Mutating a minibinder against ribosomal RNA large subunit methyltransferase H

The target is ribosomal RNA large subunit methyltransferase H from Chloroflexota.

Target sequence: MARSMGHVTVAAVGRLRESHWQAAQEAYRGRLEHYTTFKLVEVKDAGGSSGAALAREGAALLAAVPRGARLILMSPDGRHMSSPELATFLQGQLETYGHLAFLIGGPSGFDPATAAAAHDRLALSRLTLPHELARVVLLEQLYRAFTILHGEPYHK

Starting binder sequence: KSDKDYTPEEFLEILLKLFEERGFSLEASKLFIRLAKLHFAPREPGAKEFFEKAEREYEEENGR

Predicted starting complex, target first:
Amino acid sequence: MARSMGHVTVAAVGRLRESHWQAAQEAYRGRLEHYTTFKLVEVKDAGGSSGAALAREGAALLAAVPRGARLILMSPDGRHMSSPELATFLQGQLETYGHLAFLIGGPSGFDPATAAAAHDRLALSRLTLPHELARVVLLEQLYRAFTILHGEPYHK
Amino acid sequence: KSDKDYTPEEFLEILLKLFEERGFSLEASKLFIRLAKLHFAPREPGAKEFFEKAEREYEEENGR
Repeated sequence: MARSMGHVTVAAVGRLRESHWQAAQEAYRGRLEHYTTFKLVEVKDAGGSSGAALAREGAALLAAVPRGARLILMSPDGRHMSSPELATFLQGQLETYGHLAFLIGGPSGFDPATAAAAHDRLALSRLTLPHELARVVLLEQLYRAFTILHGEPYHK
Repeated sequence: KSDKDYTPEEFLEILLKLFEERGFSLEASKLFIRLAKLHFAPREPGAKEFFEKAEREYEEENGR
């Protein structure tokens, strides 16, 4: 069995509305639990793109993660990493901070206060990804990173 | 943009580029093509067959 590596939370705006996306999310969530104390938290979609709606979403995201967790904002304009670079990053962050929280905003992104609270910004891809795809891709990429750290033959 | 703003062809193109960029396994790639199929099939005539063909071709090209 793989050793547990700290705590990882993914906090995301909105529920995946279709059962097949939900099932994919659950499958990767289950795989991640073998490597780390993993939590996935969905907060309510505020139903718009106004500054007030985004601020409500941001506040809910921040409330859903432990105080003191290292906050990583998922954004297309964030830093790009190869899968091995992500694995090295994950290991270093977990060793240093013990608890990482990945924040996924709604379709309109993040309000300025939430963005300012984040300690780091990462991108999943050079591509702009559809909303539901982006969430499942994050979970797959985190799983892939853990398999690299444990020398398992998944990455390649 | 949201998944509502994409055609099946555009979505597949995104998937194929993503798989190459991130080095997806054959199994993960097939899963994501199936997810696209399940999303588009009830909304777009011919999308089911389109993604089924895409999955077969991807497996034939990448199933070494």

All structures and binding effects here are model predictions, and experiments might show something different.

1. The starting binder is the first reference, and the first variant is Phe11→Leu + Leu18→Trp + Leu31→Trp. Binder Phe11 rests against target Trp21, Pro130 and Leu133, Leu18 against target Leu129 and Val137, and Leu31 against target Tyr28. Computed against the reference, the combination is strongly negative for binding. No reliable bound structure emerges. The tryptophans may be too bulky, but their effects cannot be separated from the loss of the Phe11 ring.

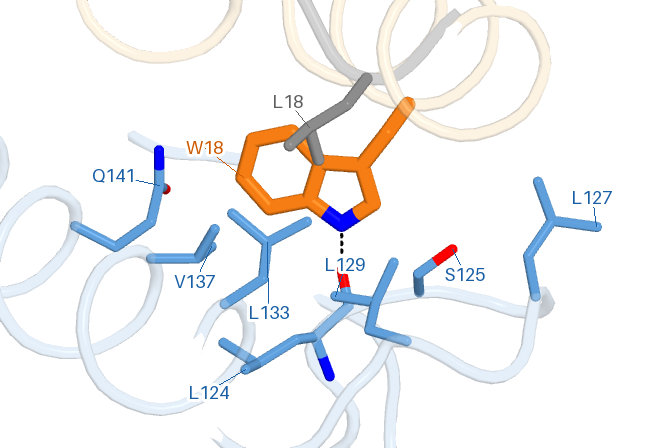
Binder Leu18→Trp, with the old side chain in gray, the new one in orange, and target residues including Leu129, Leu133 and Val137 in blue. Dashes in these pictures mark polar contacts in a single prediction; the text follows the consensus of the predictions, so the two can differ.

2. In Lys1→Asn + Arg22→Lys + Leu35→Arg, the original Lys1 only grazes the target. Binder Arg22 hydrogen-bonds to target Gln141 and the Met81 backbone, while Leu35 lies against target His20, Trp21 and Ala24. Introducing these mutations is predicted to lower binding. Asn1 meets target Thr128, Lys22 trades the Gln141 bond for one to the target Leu124 backbone, and Arg35 loses His20. Binder His39 also loses its hydrogen bond to target Glu18. A charge at the largely nonpolar site of Leu35 is one possible cause.

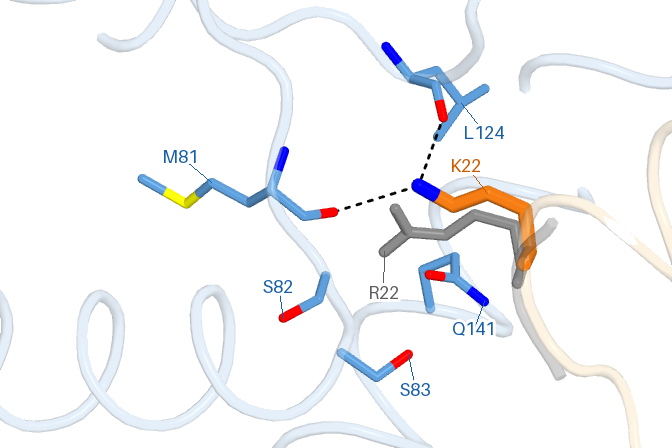
Binder Arg22→Lys beside target Met81, Leu124 and Gln141.

3. Leu15→Phe + Phe24→Leu + Leu35→Phe exchanges aliphatic and aromatic side chains. Binder Leu15 touches target Leu133, Phe24 touches target Val137 and Glu140, and Leu35 touches target His20, Trp21 and Ala24. The exchange makes predicted binding much weaker. The binder cannot be placed with confidence, so no contacts explain the result, although it suggests that shape matters as well as hydrophobicity.

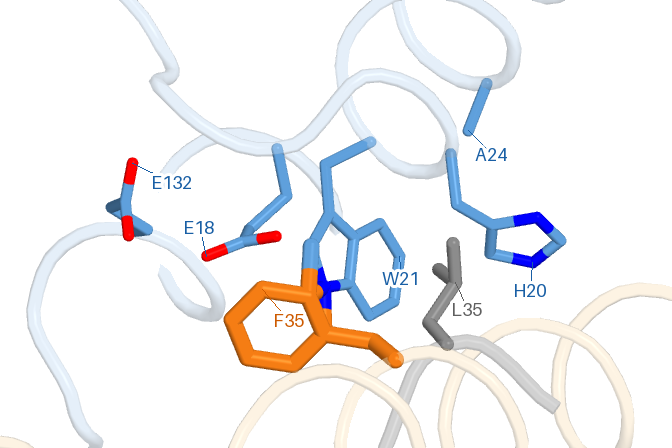
Binder Leu35→Phe beside target His20, Trp21 and Ala24.

4. Arg22→Phe replaces the arginine in the binder's first helix that bonds to target Met81 and Gln141. Per the model, this mutation probably impairs recognition of the target. The ring lies against target Leu124 and Gln141 but cannot form arginine's hydrogen bonds, and a new bond from binder Glu21 to target His80 does not compensate. A rigid ring may fit this partly polar site poorly.

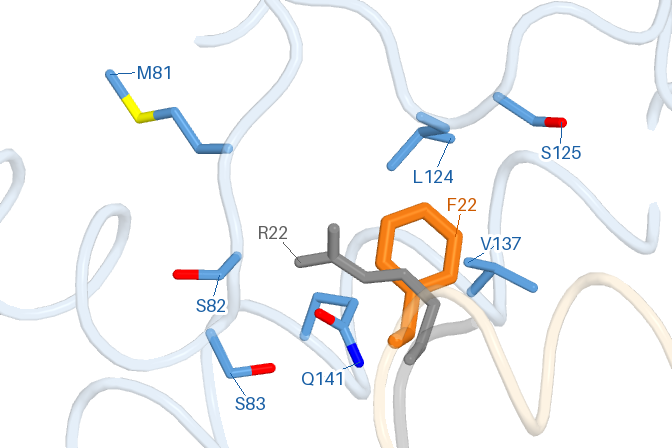
Binder Arg22→Phe with target Met81, Leu124 and Gln141.

5. Lys1→Asn + Arg22→Ala + Ser25→Gly removes the same arginine and changes two binder loop residues that only skim the target, Lys1 near target Pro130 and Ser25 near target Arg144 and Tyr154. With these mutations, predicted binding holds steady, and the reference is kept. None of the new residues makes appreciable contact. The hydrogen bonds of Arg22 thus appear dispensable, unless the accompanying mutations offset their loss.

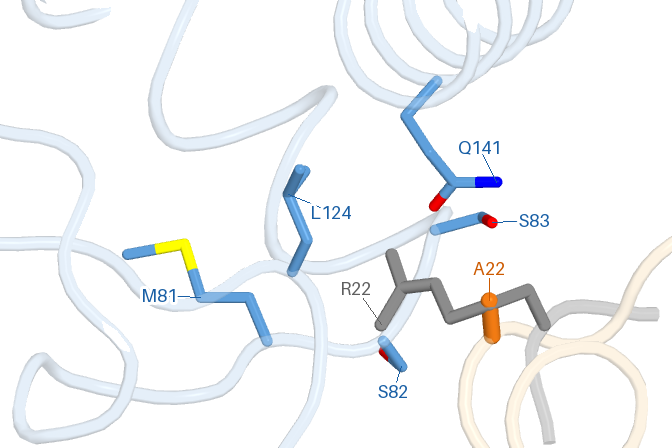
Binder Arg22→Ala with target Met81, Ser83 and Gln141.

6. Phe24→Asn alters the loop between the binder's helices, where the ring covers target Val137 and Glu140. Computed against the reference, the mutation is flat for binding and is not retained. Asn24 hardly reaches the target, but binder Ser25 now meets target Tyr154, Ala28 meets target Glu140, and Glu27 forms a salt bridge with target Arg31. These neighbors may make up for the missing ring.

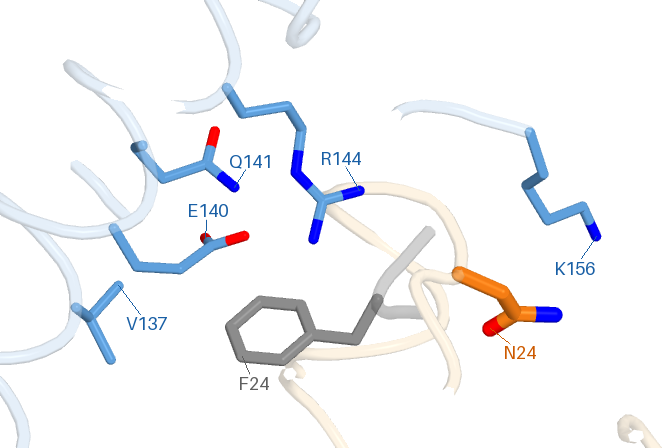
Binder Phe24→Asn near target Val137, Glu140 and Arg144.

7. Leu18→Phe + Arg22→Thr + Ser25→Asp changes the leucine on target Leu129 and Val137, the arginine bonded to target Met81 and Gln141, and the serine near target Arg144. Introducing the set is expected to lower binding sharply. Phe18 keeps only Val137, and Thr22 makes little contact. Asp25 forms a salt bridge with Arg144 but sits near the like charge of target Glu140. Crowding at binder position 18 and repulsion at position 25 could both contribute.

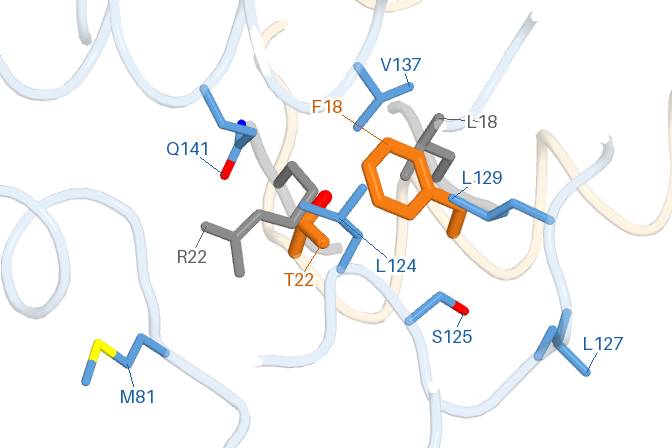
Binder Leu18→Phe + Arg22→Thr among target Met81, Leu129, Val137 and Gln141.

8. Arg22→Tyr puts a phenol in place of the guanidinium group that bonds to target Met81 and Gln141. The mutation makes modelled binding weaker. Tyr22 hydrogen-bonds to target His80 and the Leu124 backbone, but binder Glu21 loses its packing against target Ser125 and its bond to the target Arg126 backbone. As with phenylalanine, a ring seems awkward here, even when it brings contacts of its own.

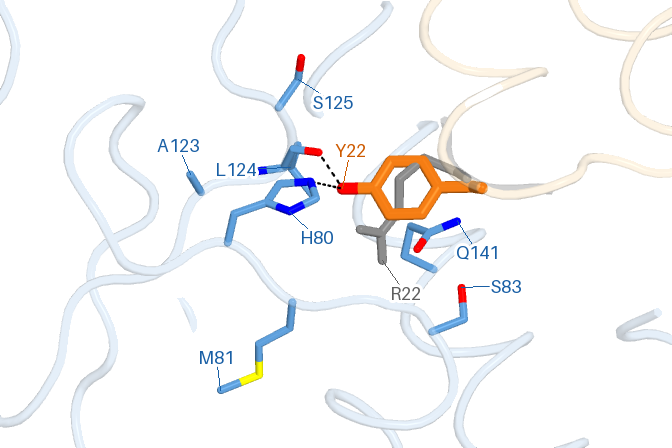
Binder Arg22→Tyr with target His80, Leu124 and Gln141.

9. His39→Tyr changes a residue in the binder's second helix that touches and hydrogen-bonds to target Glu18. Per the model, it probably impairs recognition severely. Tyr39 merely brushes target Glu18 and Trp21, and binder Phe11 loses its contact with Trp21. The longer side chain presumably cannot place its donor where the imidazole did, and may disturb nearby packing.

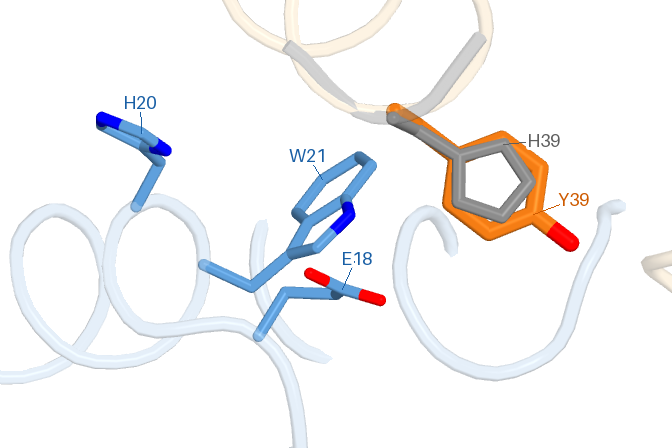
Binder His39→Tyr near target Glu18, His20 and Trp21.

10. In Asp3→Ser + Phe32→Arg + Leu35→Phe, the original Asp3 lies near the like charge of target Glu132. Binder Phe32 covers target Leu133, Val136, Val137 and Glu140, and Leu35 meets target His20, Trp21 and Ala24. With these mutations, predicted binding weakens greatly. No dependable complex is obtained. Burying a charge at position 32 is a plausible cause, although Leu35→Phe was also present in variant 3.

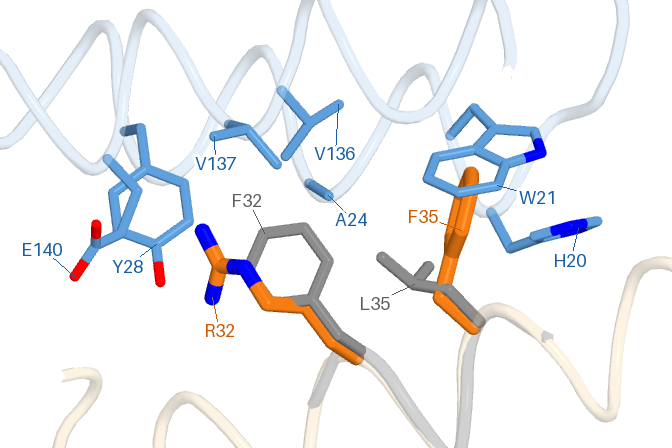
Binder Phe32→Arg + Leu35→Phe, superimposed on the reference pose, with target His20, Trp21, Val136 and Val137.

11. Leu18→Val shortens the side chain in the binder's first helix that contacts target Leu129 and Val137. Computed against the reference, the mutation is positive for binding, and this variant becomes the reference. Val18 keeps the same partners, and the backbone of binder Arg22 gains a hydrogen bond to target Gln141. A smaller residue may let the helix settle closer, consistent with the poor predictions for combinations containing tryptophan or phenylalanine here.

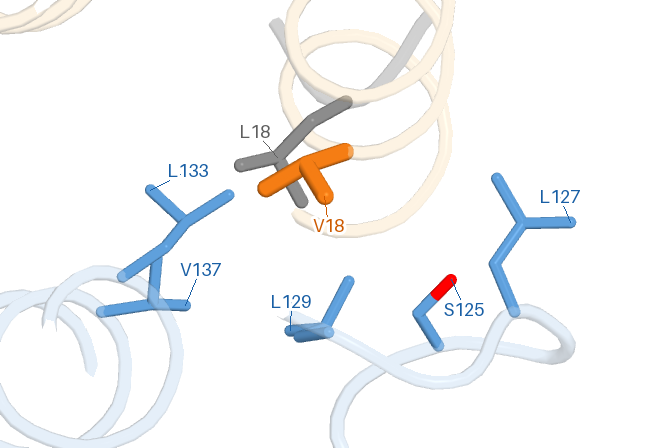
Binder Leu18→Val among target Leu129, Leu133 and Val137.

12. Lys17→Arg changes a first-helix residue that lies along target Leu127. Introducing it is predicted to leave binding intact, and the reference keeps lysine. Arg17 rests on the same leucine. The contact probably uses the aliphatic stem that both residues share, so the type of charged tip matters little.

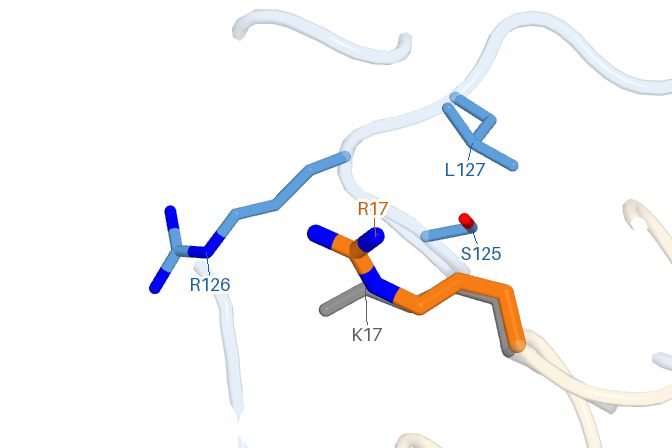
Binder Lys17→Arg beside target Ser125, Arg126 and Leu127.

13. Asp3→Val affects the binder's N-terminal loop. The aspartate has no stable contact in the reference, though it lay near target Glu132 in the starting complex. The mutation makes predicted binding stronger and joins Val18 in a new reference. Val3 packs against Glu132 and bonds to it through the backbone, while binder Ser2 gains a hydrogen bond to the same glutamate. Removing a negative charge probably lets the loop approach.

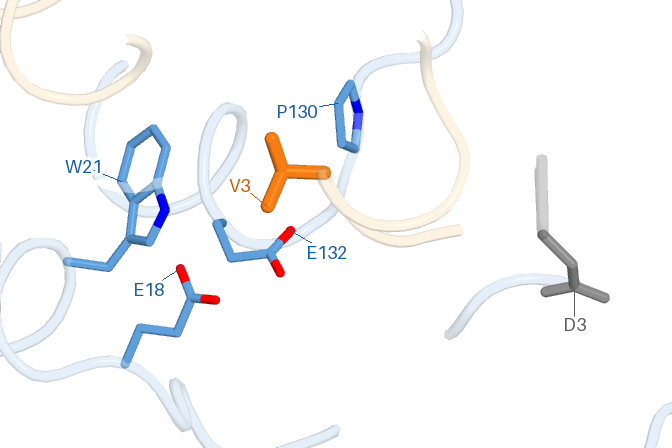
Binder Asp3→Val near target Pro130 and Glu132, with the earlier binder superimposed on the new pose.

14. In Lys1→Met + Phe24→Met + Ser25→Val, the original Lys1 pairs its backbone with that of target His131, Phe24 covers target Val137 and Glu140, and Ser25 grazes target Arg144. Per the model, the combination probably enhances recognition, and all three mutations enter the reference. Met1 adds backbone bonding to His131, Met24 makes only glancing contact, and Val25 nestles against target Arg144, Tyr154 and His155. Binder Glu27 gains contact with Tyr154 and a salt bridge to target Arg31, while the Arg22 backbone shifts its bonding from target Ser83 and Gln141 to Arg144. The valine's packing is a plausible source of the gain, but no variant isolates it.

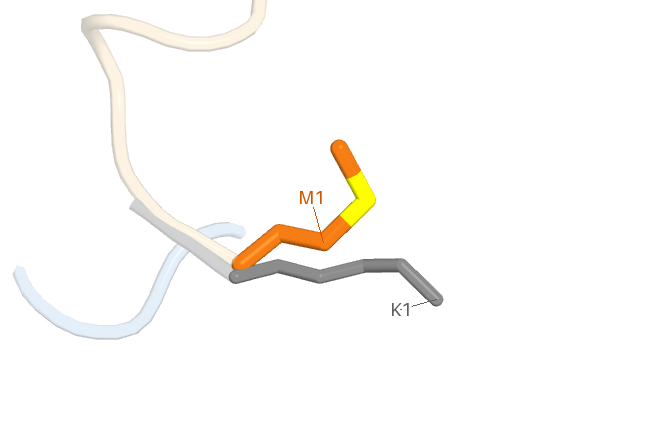
Binder Lys1→Met, with no target residue near enough to be drawn.

15. Leu15→Tyr enlarges a first-helix residue that sits against target Leu133. With this mutation, computed binding weakens greatly. Tyr15 finds no lasting contact, and binder His39 loses its packing against target Glu18. New contacts from binder Val3 and Ile14 to target Pro130 do not compensate. The site probably lacks room for a ring, which would also fit variant 3 and its phenylalanine here.

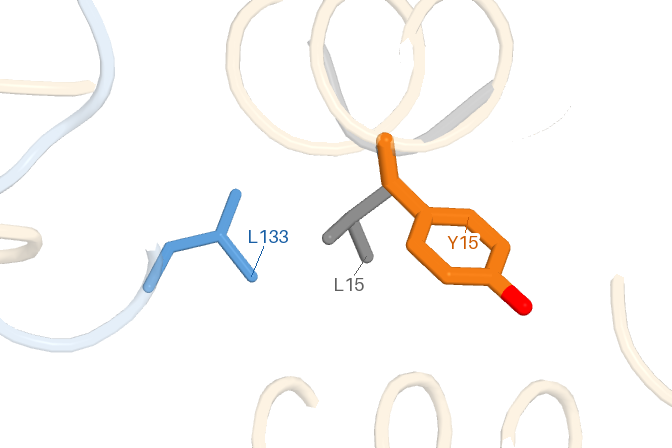
Binder Leu15→Tyr beside target Leu133.

16. In Glu21→Lys + Phe32→Met + His39→Arg, the original Glu21 hydrogen-bonds to target Ser125 and the Arg126 backbone. Binder Phe32 covers target Leu133, Val136 and Val137, and His39 bonds to target Glu18. Computed against the reference, the set is strongly negative for binding. The binder's placement is too uncertain to yield contacts. Lysine cannot accept hydrogen bonds as glutamate does, but any of the mutations could be responsible.

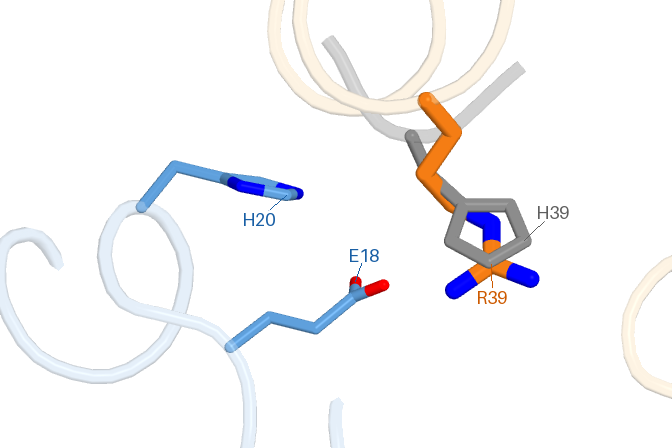
Binder His39→Arg, superimposed on the reference pose, with target Glu18 and His20.

17. Ile14→Leu moves the branch point of a first-helix side chain that touches target Leu127. Introducing it is expected to leave binding about the same, so the reference stands. Leu14 additionally reaches target Leu129, Pro130 and Leu133, but binder Val18 loses target Leu129 and Val137. Packing seems to be redistributed along the helix with no net gain.

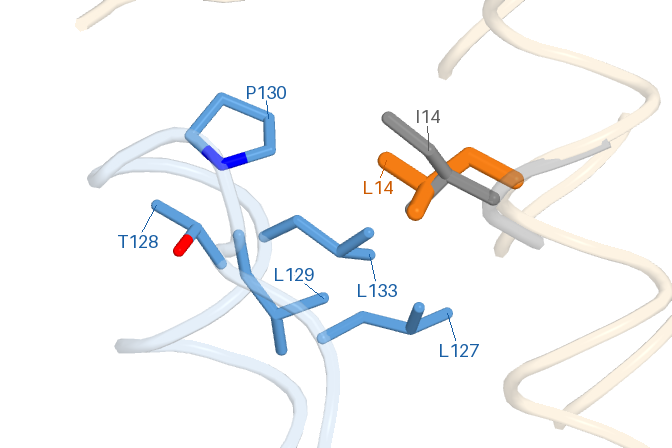
Binder Ile14→Leu among target Leu127, Leu129, Pro130 and Leu133.

18. Ser2→Ala removes the hydroxyl in the binder's N-terminal loop that bonds to target Glu132. The mutation makes predicted binding essentially no different and is not retained. Ala2 scarcely contacts the target, while binder Val3 gains packing against target Trp21. The lost bond may be worth little in competition with water, or the new packing may offset it.

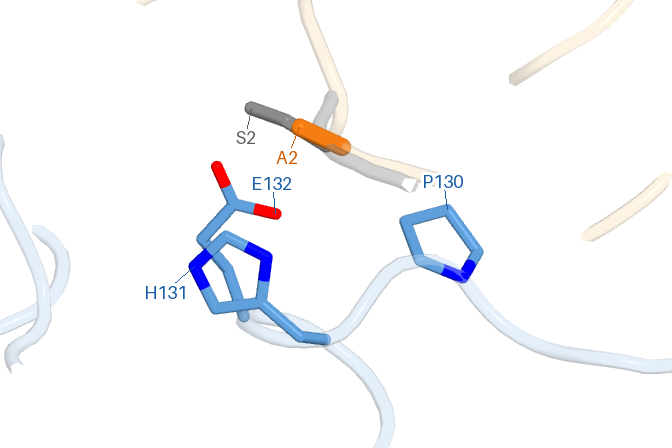
Binder Ser2→Ala near target Pro130, His131 and Glu132.

The best design overall is variant 14, which carries Lys1→Met + Asp3→Val + Leu18→Val + Phe24→Met + Ser25→Val. Its interface is modelled with confidence, and it is predicted to bind far better than the starting binder.

Final binder sequence: MSVKDYTPEEFLEILLKVFEERGMVLEASKLFIRLAKLHFAPREPGAKEFFEKAEREYEEENGR

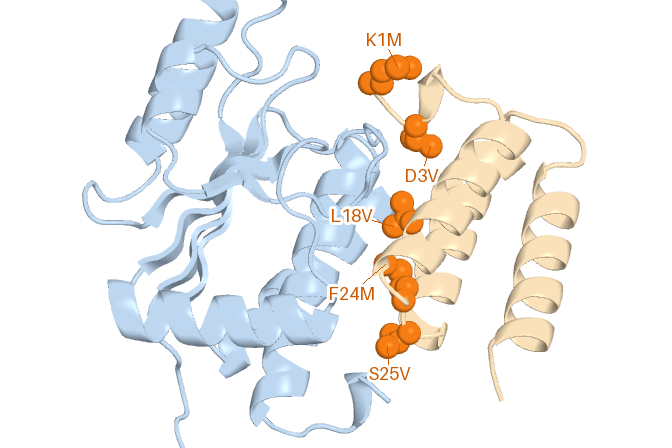
The final complex, with the target in pale blue, the binder in pale orange, and side chains that differ from the start as orange spheres.

The predictions favor a closely fitted nonpolar face over target Leu129, Pro130, Leu133, Val136 and Val137, supplied by binder Phe11, Leu15, Val18 and Phe32. Position 18 does best with a small branched side chain, and position 15 prefers leucine to tyrosine. Binder Leu31 and Leu35 extend this face to the target helix bearing His20, Trp21 and Tyr28. Positions 11, 31, 32 and 35 were changed only in combinations, so the case for keeping each is less direct.

Around this core, the predictions favor binder His39 facing target Glu18, binder Glu21 bonding to target Ser125 and Arg126, and an uncharged valine at position 3 beside target Glu132. Binder Val25, against target Arg144, Tyr154 and His155, is favored together with Met1 and Met24. Binder positions 2, 14 and 17 tolerate conservative changes, and position 24 does not require a ring. The changes to avoid are aromatic residues at binder positions 15 and 22, and probably 18 and 35, tyrosine at 39, an acid near target Glu132 and, more tentatively, charges within the nonpolar face.